Biochemist: The target is a BolA family protein, with this sequence: MDAEDVEALIEAGIEDCEATVTHPRGTHDEDHLAAVVVSPAFEGKSLVAQHQLVYDALGDHMTTDIHALELKTYTPDEYEPR

The starting antibody Fv, numbered sequentially along each chain, is: VH: QVQLQESGPGLVKPSETLSLTCTVSGFSYYVLKLHWVRQAPGKGLEWLGVIKLDGSAKYNTPFTSRLTISVDTSKNQFSLKLSSVTAADTAVYYCARLISSDNEHWGQGTLVTVSS VL: EIVLTQSPDFQSVTPKEKVTITCRASQSVSFNLHWYQQKPDQSPKLLIKHISTLVSGIPSRFSGSGSGTDFTLTINSLEAEDAATYYCQQRHSSPYTFGQGTKLEIK

Structure prediction before any mutation:
Amino acid sequence: MDAEDVEALIEAGIEDCEATVTHPRGTHDEDHLAAVVVSPAFEGKSLVAQHQLVYDALGDHMTTDIHALELKTYTPDEYEPR
Amino acid sequence: QVQLQESGPGLVKPSETLSLTCTVSGFSYYVLKLHWVRQAPGKGLEWLGVIKLDGSAKYNTPFTSRLTISVDTSKNQFSLKLSSVTAADTAVYYCARLISSDNEHWGQGTLVTVSS
Amino acid sequence: EIVLTQSPDFQSVTPKEKVTITCRASQSVSFNLHWYQQKPDQSPKLLIKHISTLVSGIPSRFSGSGSGTDFTLTINSLEAEDAATYYCQQRHSSPYTFGQGTKLEIK
């Protein structure tokens, strides 16, 4: 399951969501992923609750295809342009 | 709201390089990925590629040798260069933020004509 | 590459009629099938995401259905403003592809 597939699952499962997924340990380690996820669905939620929305969007893939997922979750207002 | 605006020359000579810029503005939040799509006059939509903020890009297969998509995060600008153009590259070029929501945004498009 | 084939290419329709546009994929696209509306001289507008989910602000007369390789866009009671070209799109695998389009005109 590549980064684009994971992005699509996250974006499908979370309202008004944009996700970017990378291989922080190189493309040879397809099971170790990092995600930046931005959505208004995170407003008013604890960090744990925000991450749970991402895990819920990934469903069974969190137990079968993804061994490590580093998450950074943001509301739109929290995400700073560079 | 996020706004996307394409800019660049409307006329390019055959064999030269088509160069376009997509400028992202607005106050909502930063665009993490940007797509380029084109449409030849009277024809359908053709996806060209996507770029992420880390500079990684994917291209549609016919364009892998001629197309470069890039990003300058300090300017909120995304760029497209298509080399060795022919009349077949005449099209309206769009930049787009393709996400699953009512916040999907497309630029207005810019017509590029390839003509001697 | 996943080829999307729409049917029909063109249809002239009377207001208030039900319109059905089909999209067939050369291989499964899972949930990643989307529908766009494009009016002359305008950018495409997303109507339906993920087969059947209506985008906010799109009239309820639009609906989507299907699974696997066969998908349908339905307009239950056509209005004059619905005259446009409609495209299906898949985002299941790179390269993303569009159907060839279906042009609807009002009689």

Structural biologist: All structures and binding effects here are model predictions, so experiments might tell a different story.

Biochemist: What happens with H:Lys33→Trp, in the heavy chain's CDR-H1?

Structural biologist: The lysine forms salt bridges with the target's Glu7 and Glu11, and hydrogen bonds involving backbone link it to Glu18 and Ala19. The variant is predicted to bind worse, so the starting design remains the incumbent. The tryptophan's contacts can't be read because the modelled pose is unreliable, but a bulky neutral ring is presumably a poor substitute for a positive charge between glutamates.

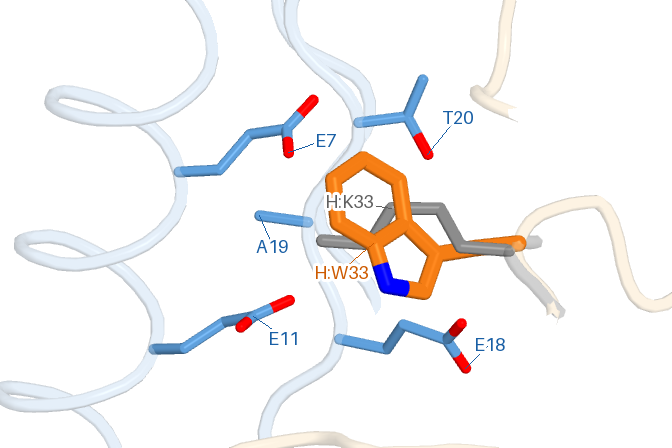
H:Lys33→Trp laid onto the earlier pose, with the old side chain gray, the new one orange, and target Glu7, Glu11, Glu18, Ala19 and Thr20 blue. Each close-up shows one of several predicted models, with close polar atoms joined by dashes; some don't hold up in repeat predictions, and the text doesn't count them.

Biochemist: How about H:Asn103→Ser, in CDR-H3?

Structural biologist: The asparagine hydrogen-bonds to target Asp16. Serine comes out ahead in the prediction and is carried forward. It bonds to the same aspartate, so the contacts don't explain the gain.

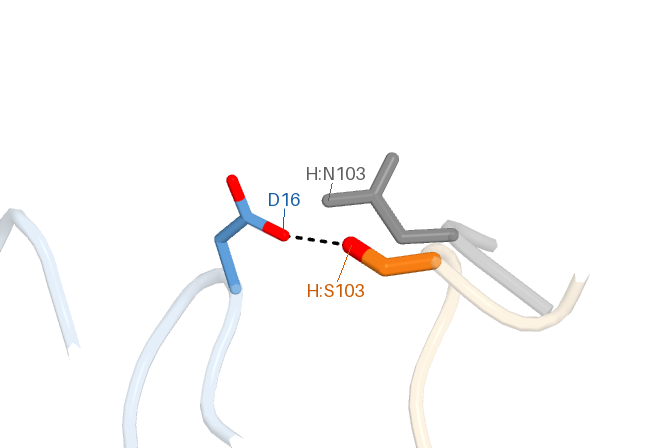
H:Asn103→Ser beside target Asp16, with the old binder laid onto the new pose.

Biochemist: And H:Ile99→Thr, in the same loop?

Structural biologist: The isoleucine rests against target Glu11 and Glu18. The modelled interface improves, making this variant the incumbent. Threonine hydrogen-bonds to Glu11 and the backbone of target Cys17. Nearby, H:Arg97 gains a salt bridge to target Asp16, and H:Ser100 settles against target Glu11 and Ala12. Threonine keeps isoleucine's branching but offers a hydroxyl, which probably suits these polar surroundings better than hydrocarbon does.

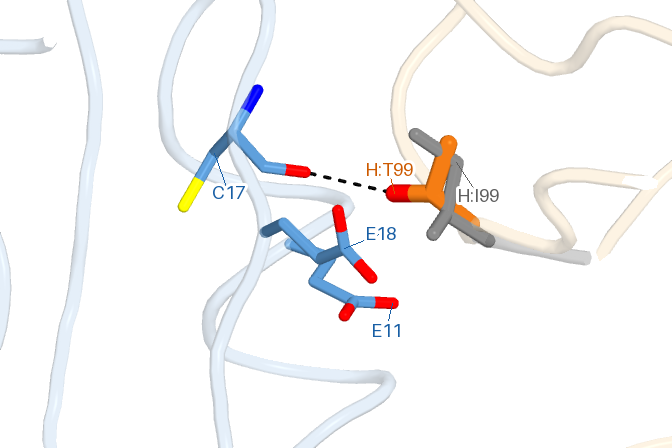
H:Ile99→Thr with target Glu11, Cys17 and Glu18.

Biochemist: What does H:Lys52→Tyr do in CDR-H2?

Structural biologist: This lysine had a salt bridge to target Glu7 at the start, but in the incumbent it only lies against target Thr20. Tyrosine is favored by the calculation and is kept. It also meets Thr20, while H:Ser101 gains contact with target Cys17 and the light chain's L:Asn32 bonds to the backbone of target Glu4. L:Tyr96 loses contact with Glu4. A ring may cover Thr20 better than a lysine without a charge partner, though the shifts elsewhere could also contribute.

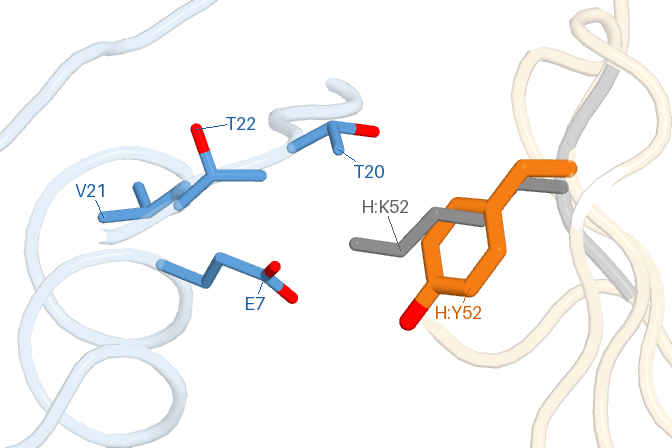
H:Lys52→Tyr with target Glu7, Thr20, Val21 and Thr22.

Biochemist: How does L:Phe31→Val fare, in CDR-L1?

Structural biologist: The phenylalanine lies across Asp5, Ala8 and Leu9 on a target helix. The modelled interface deteriorates sharply, and the incumbent stays. Valine reaches only Leu9. Elsewhere, L:Tyr96 regains target Glu4 and H:Thr73 loses target Pro81. Valine is probably too short to cover the stretch of helix that the ring spans.

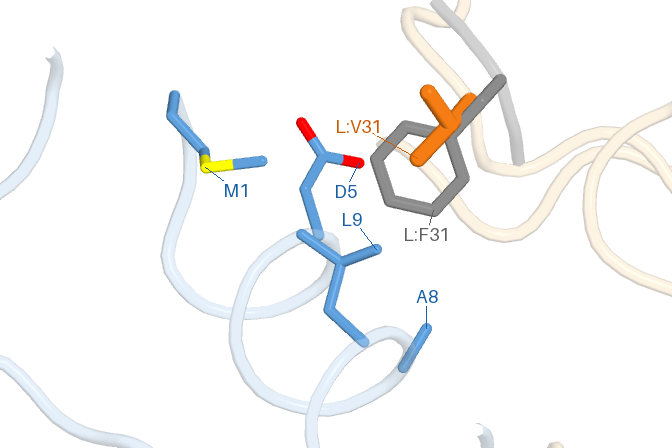
L:Phe31→Val with target Met1, Asp5, Ala8 and Leu9.

Biochemist: What about H:Ser103→Asn, which restores the original residue?

Structural biologist: The serine touches target Asp16 and hydrogen-bonds to it. The prediction is essentially unchanged, so serine stays. Asparagine engages Asp16 in the same way, although H:Ser101 no longer nestles against target Cys17. This tempers the earlier result: any advantage of serine seems to depend on the surrounding design.

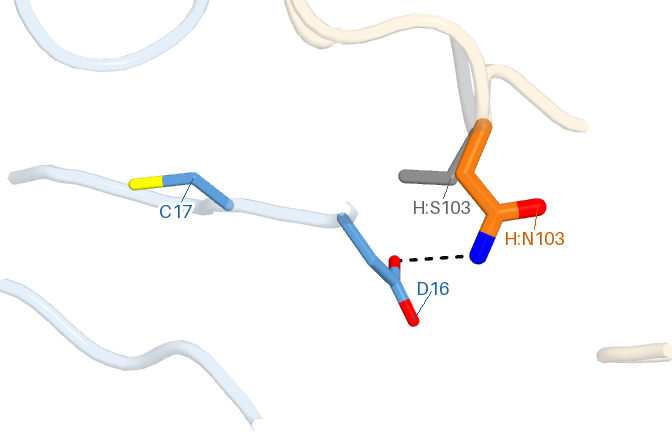
H:Ser103→Asn with target Asp16 and Cys17.

Biochemist: And H:Leu53→Ile, in CDR-H2?

Structural biologist: The leucine sits against Tyr79 and Pro81, near the target's C-terminus. The variant comes out about level, and the incumbent is retained. Isoleucine keeps Tyr79 but loses Pro81, and the bond from L:Asn32 to the target's Glu4 backbone disappears. Neither lost contact appears to be crucial.

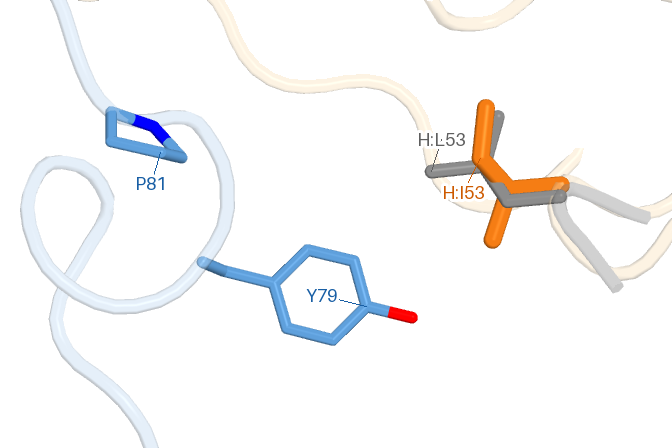
H:Leu53→Ile with target Tyr79 and Pro81.

Biochemist: What comes of H:Ser101→Phe, in CDR-H3?

Structural biologist: The serine fits against Asp16 and Cys17 in a target loop, hydrogen-bonds to the Cys17 backbone, and bonds backbone to backbone with target Glu11. The variant is predicted to bind far more weakly and is dropped. Phenylalanine touches only Asp16. That aspartate loses its salt bridge with H:Arg97 and its packing with H:Ser103, and L:Asn32 loses its bond to target Glu4. The ring likely needs too much room for the loops to approach closely.

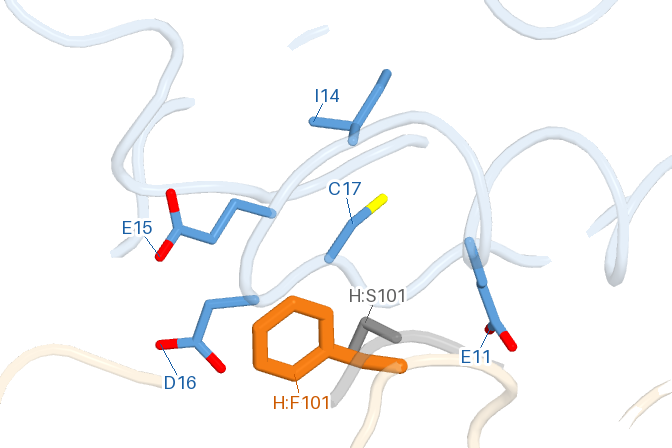
H:Ser101→Phe with target Glu11, Ile14, Glu15, Asp16 and Cys17.

Biochemist: How does H:Lys33→Asn compare with the incumbent?

Structural biologist: The lysine still pairs with target Glu7 and Glu11 and bonds to Glu18 and Ala19. Asparagine comes out behind in the prediction, so lysine stays. The new residue hydrogen-bonds to Glu18, Ala19 and Thr20 along the target strand, but the salt bridges vanish. H:Val31 and H:Leu53 pick up target Tyr79 and Glu18 respectively, while H:Leu32 loses its bond to Glu18 and its contact with Ala19 and Tyr79. Together with the tryptophan result, this suggests that the positive charge matters here.

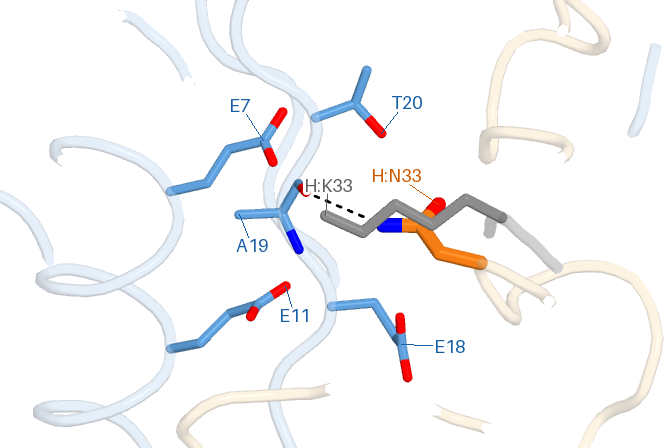
H:Lys33→Asn with target Glu7, Glu11, Glu18, Ala19 and Thr20.

Biochemist: What is the prediction for L:Phe31→Leu?

Structural biologist: The ring, as before, covers target Asp5, Ala8 and Leu9. Leucine is strongly disfavored by the calculation and isn't kept. Like valine, it touches only Leu9. L:Tyr96 gains target Glu4, but H:Ser101 loses its backbone bond to target Glu11. Being hydrophobic is apparently not enough, and the helix seems to need the broad, flat face of the ring.

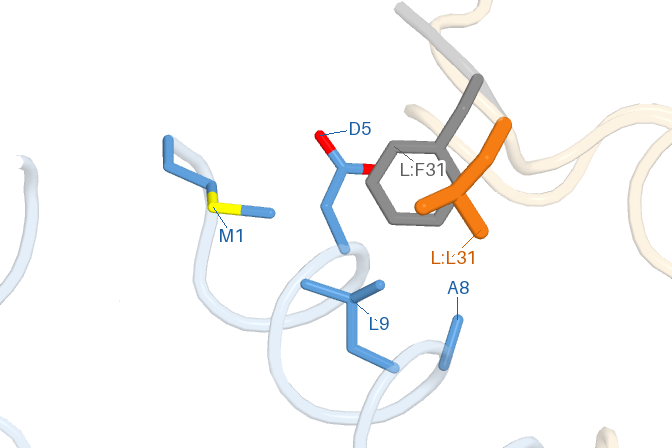
L:Phe31→Leu with target Met1, Asp5, Ala8 and Leu9.

Biochemist: And for H:Ser101→Tyr?

Structural biologist: The serine lies beside target Asp16 and bonds to the backbones of Glu11 and Cys17. This variant falls far behind in the prediction, leaving the incumbent in place. Tyrosine leans on target Ile14, Glu15 and Asp16 but lacks those hydrogen bonds. H:Arg97 also loses its salt bridge to Asp16, H:Thr99 its bond to Cys17, and H:Ser100 its contact with target Ala12. Both aromatic replacements disturb their neighbors, which points to bulk as the likely problem.

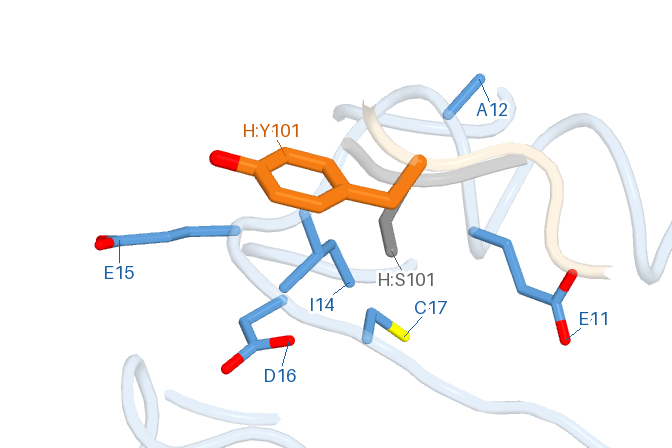
H:Ser101→Tyr with target Glu11, Ala12 and Ile14 through Cys17.

Biochemist: What does L:Ser30→Thr do in CDR-L1?

Structural biologist: The serine only grazes target Asp5. Predicted binding is about the same, and the change is not adopted. Threonine makes a hydrogen bond to Asp5, while L:Asn32 loses its bond to target Glu4. These may offset each other, or the new bond may simply be worth little in competition with water.

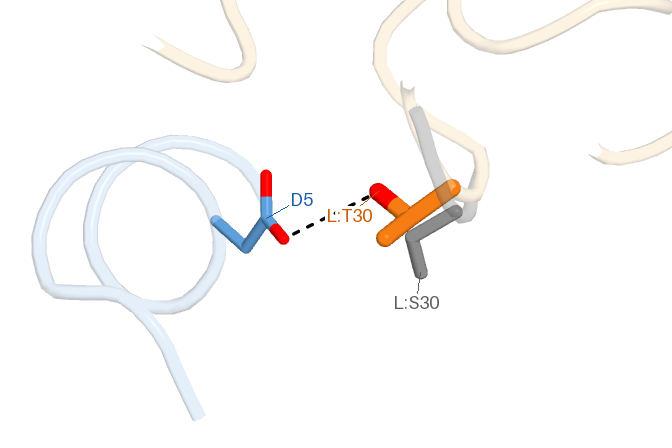
L:Ser30→Thr beside target Asp5.

Biochemist: How about H:Tyr30→Phe, in CDR-H1?

Structural biologist: The tyrosine rests on target Pro76 and Tyr79. The variant is predicted to bind more tightly and becomes the incumbent. Phenylalanine keeps those partners and also reaches target Val38, though H:Thr73 loses target Pro81. Removing the hydroxyl probably lets the ring settle further into this largely nonpolar patch.

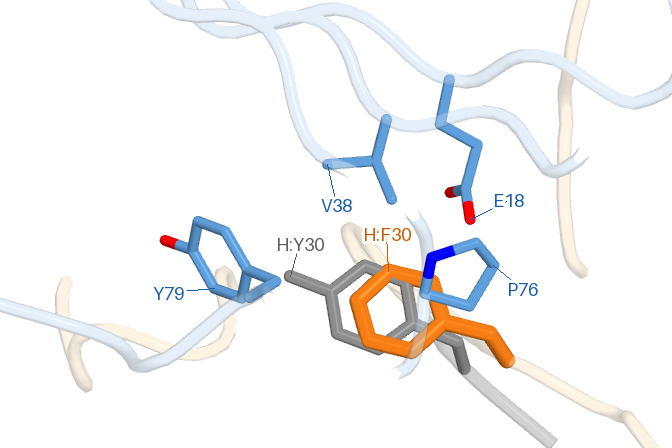
H:Tyr30→Phe with target Glu18, Val38, Pro76 and Tyr79.

Biochemist: What happens with L:His92→Asn, in CDR-L3?

Structural biologist: The histidine lies against target Asp2 and Asp5 and hydrogen-bonds to each. The variant is predicted to bind much worse, so histidine stays. Asparagine merely brushes target Glu4 and Asp5. Its amide can donate hydrogen bonds, but it probably lacks the reach or geometry to bridge these aspartates.

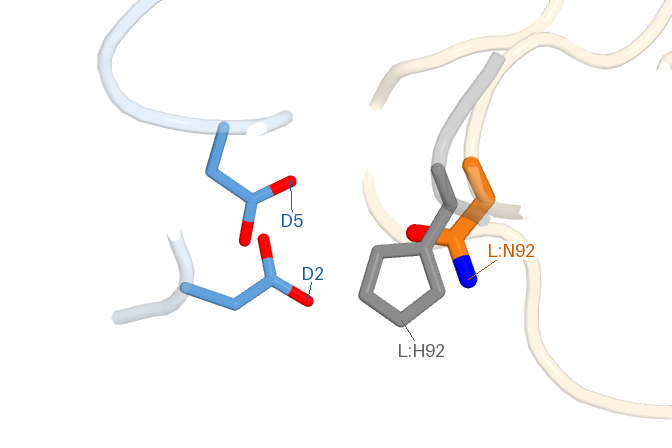
L:His92→Asn with target Asp2 and Asp5.

Biochemist: And H:Lys58→Arg, in CDR-H2?

Structural biologist: The lysine forms a salt bridge with target Glu4. The calculation has no clear preference, and the incumbent stands. Arginine makes the same bridge, suggesting that either positive side chain serves here.

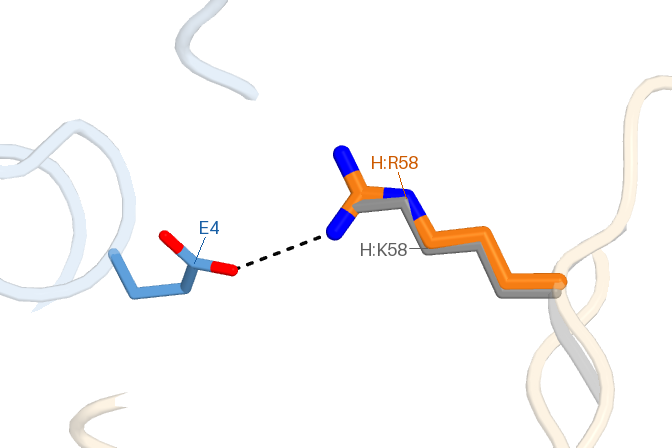
H:Lys58→Arg beside target Glu4.

Biochemist: How does H:Arg97→Asn fare, in CDR-H3?

Structural biologist: The arginine forms salt bridges with target Asp16 and Glu18 and lies along the latter. The modelled interface deteriorates, so arginine is retained. Asparagine hardly reaches Glu18. H:Ser101 also loses its backbone bond to target Glu11, and H:Ser103 its packing against Asp16. The long, charged side chain probably both complements these acids and helps hold the loop in place.

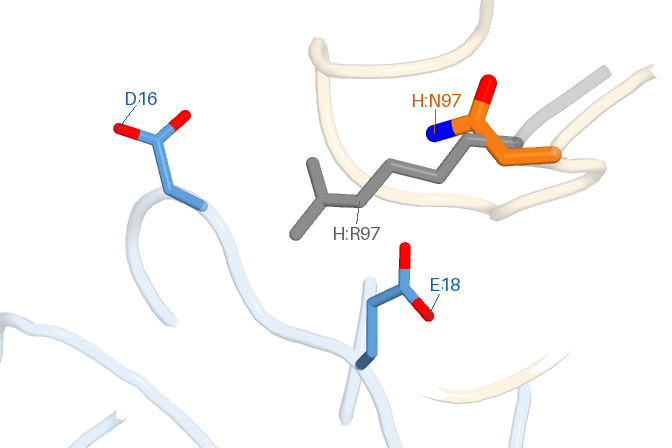
H:Arg97→Asn with target Asp16 and Glu18.

Biochemist: Which design is best overall?

Structural biologist: The one carrying H:Tyr30→Phe/H:Lys52→Tyr/H:Ile99→Thr/H:Asn103→Ser, with the light chain unchanged. It is predicted to bind far better than the start, and its interface is modelled with confidence. Its sequence is: VH: QVQLQESGPGLVKPSETLSLTCTVSGFSYFVLKLHWVRQAPGKGLEWLGVIYLDGSAKYNTPFTSRLTISVDTSKNQFSLKLSSVTAADTAVYYCARLTSSDSEHWGQGTLVTVSS VL: EIVLTQSPDFQSVTPKEKVTITCRASQSVSFNLHWYQQKPDQSPKLLIKHISTLVSGIPSRFSGSGSGTDFTLTINSLEAEDAATYYCQQRHSSPYTFGQGTKLEIK

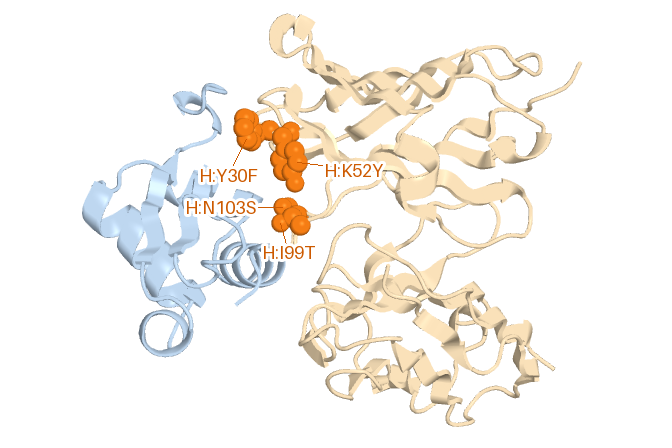
The whole final complex, with the target pale blue, the binder pale orange, and side chains that differ from the start as orange spheres.

Biochemist: So what does this target want from a binder?

Structural biologist: The predictions favor well-placed positive charges against its acidic surface: H:Lys33 at Glu7 and Glu11, H:Arg97 at Asp16 and Glu18, and either lysine or arginine at H:58 facing Glu4. They also favor hydrogen-bonding side chains of the appropriate length, with L:His92 at target Asp2 and Asp5, and the small H:Thr99 and H:Ser101 close to target Glu11 and Cys17.

Aromatic rings are favored where there is surface to cover: L:Phe31 on the target helix at Ala8 and Leu9, H:Phe30 on the patch formed by Val38, Pro76 and Tyr79, and H:Tyr52 on Thr20. The conservative changes at H:53 and L:30 make little difference, and the preference for serine at H:103 is uncertain.

The predictions argue against neutral replacements for H:Lys33 or H:Arg97, smaller aliphatic side chains in place of L:Phe31, asparagine in place of L:His92, and bulky rings in place of H:Ser101.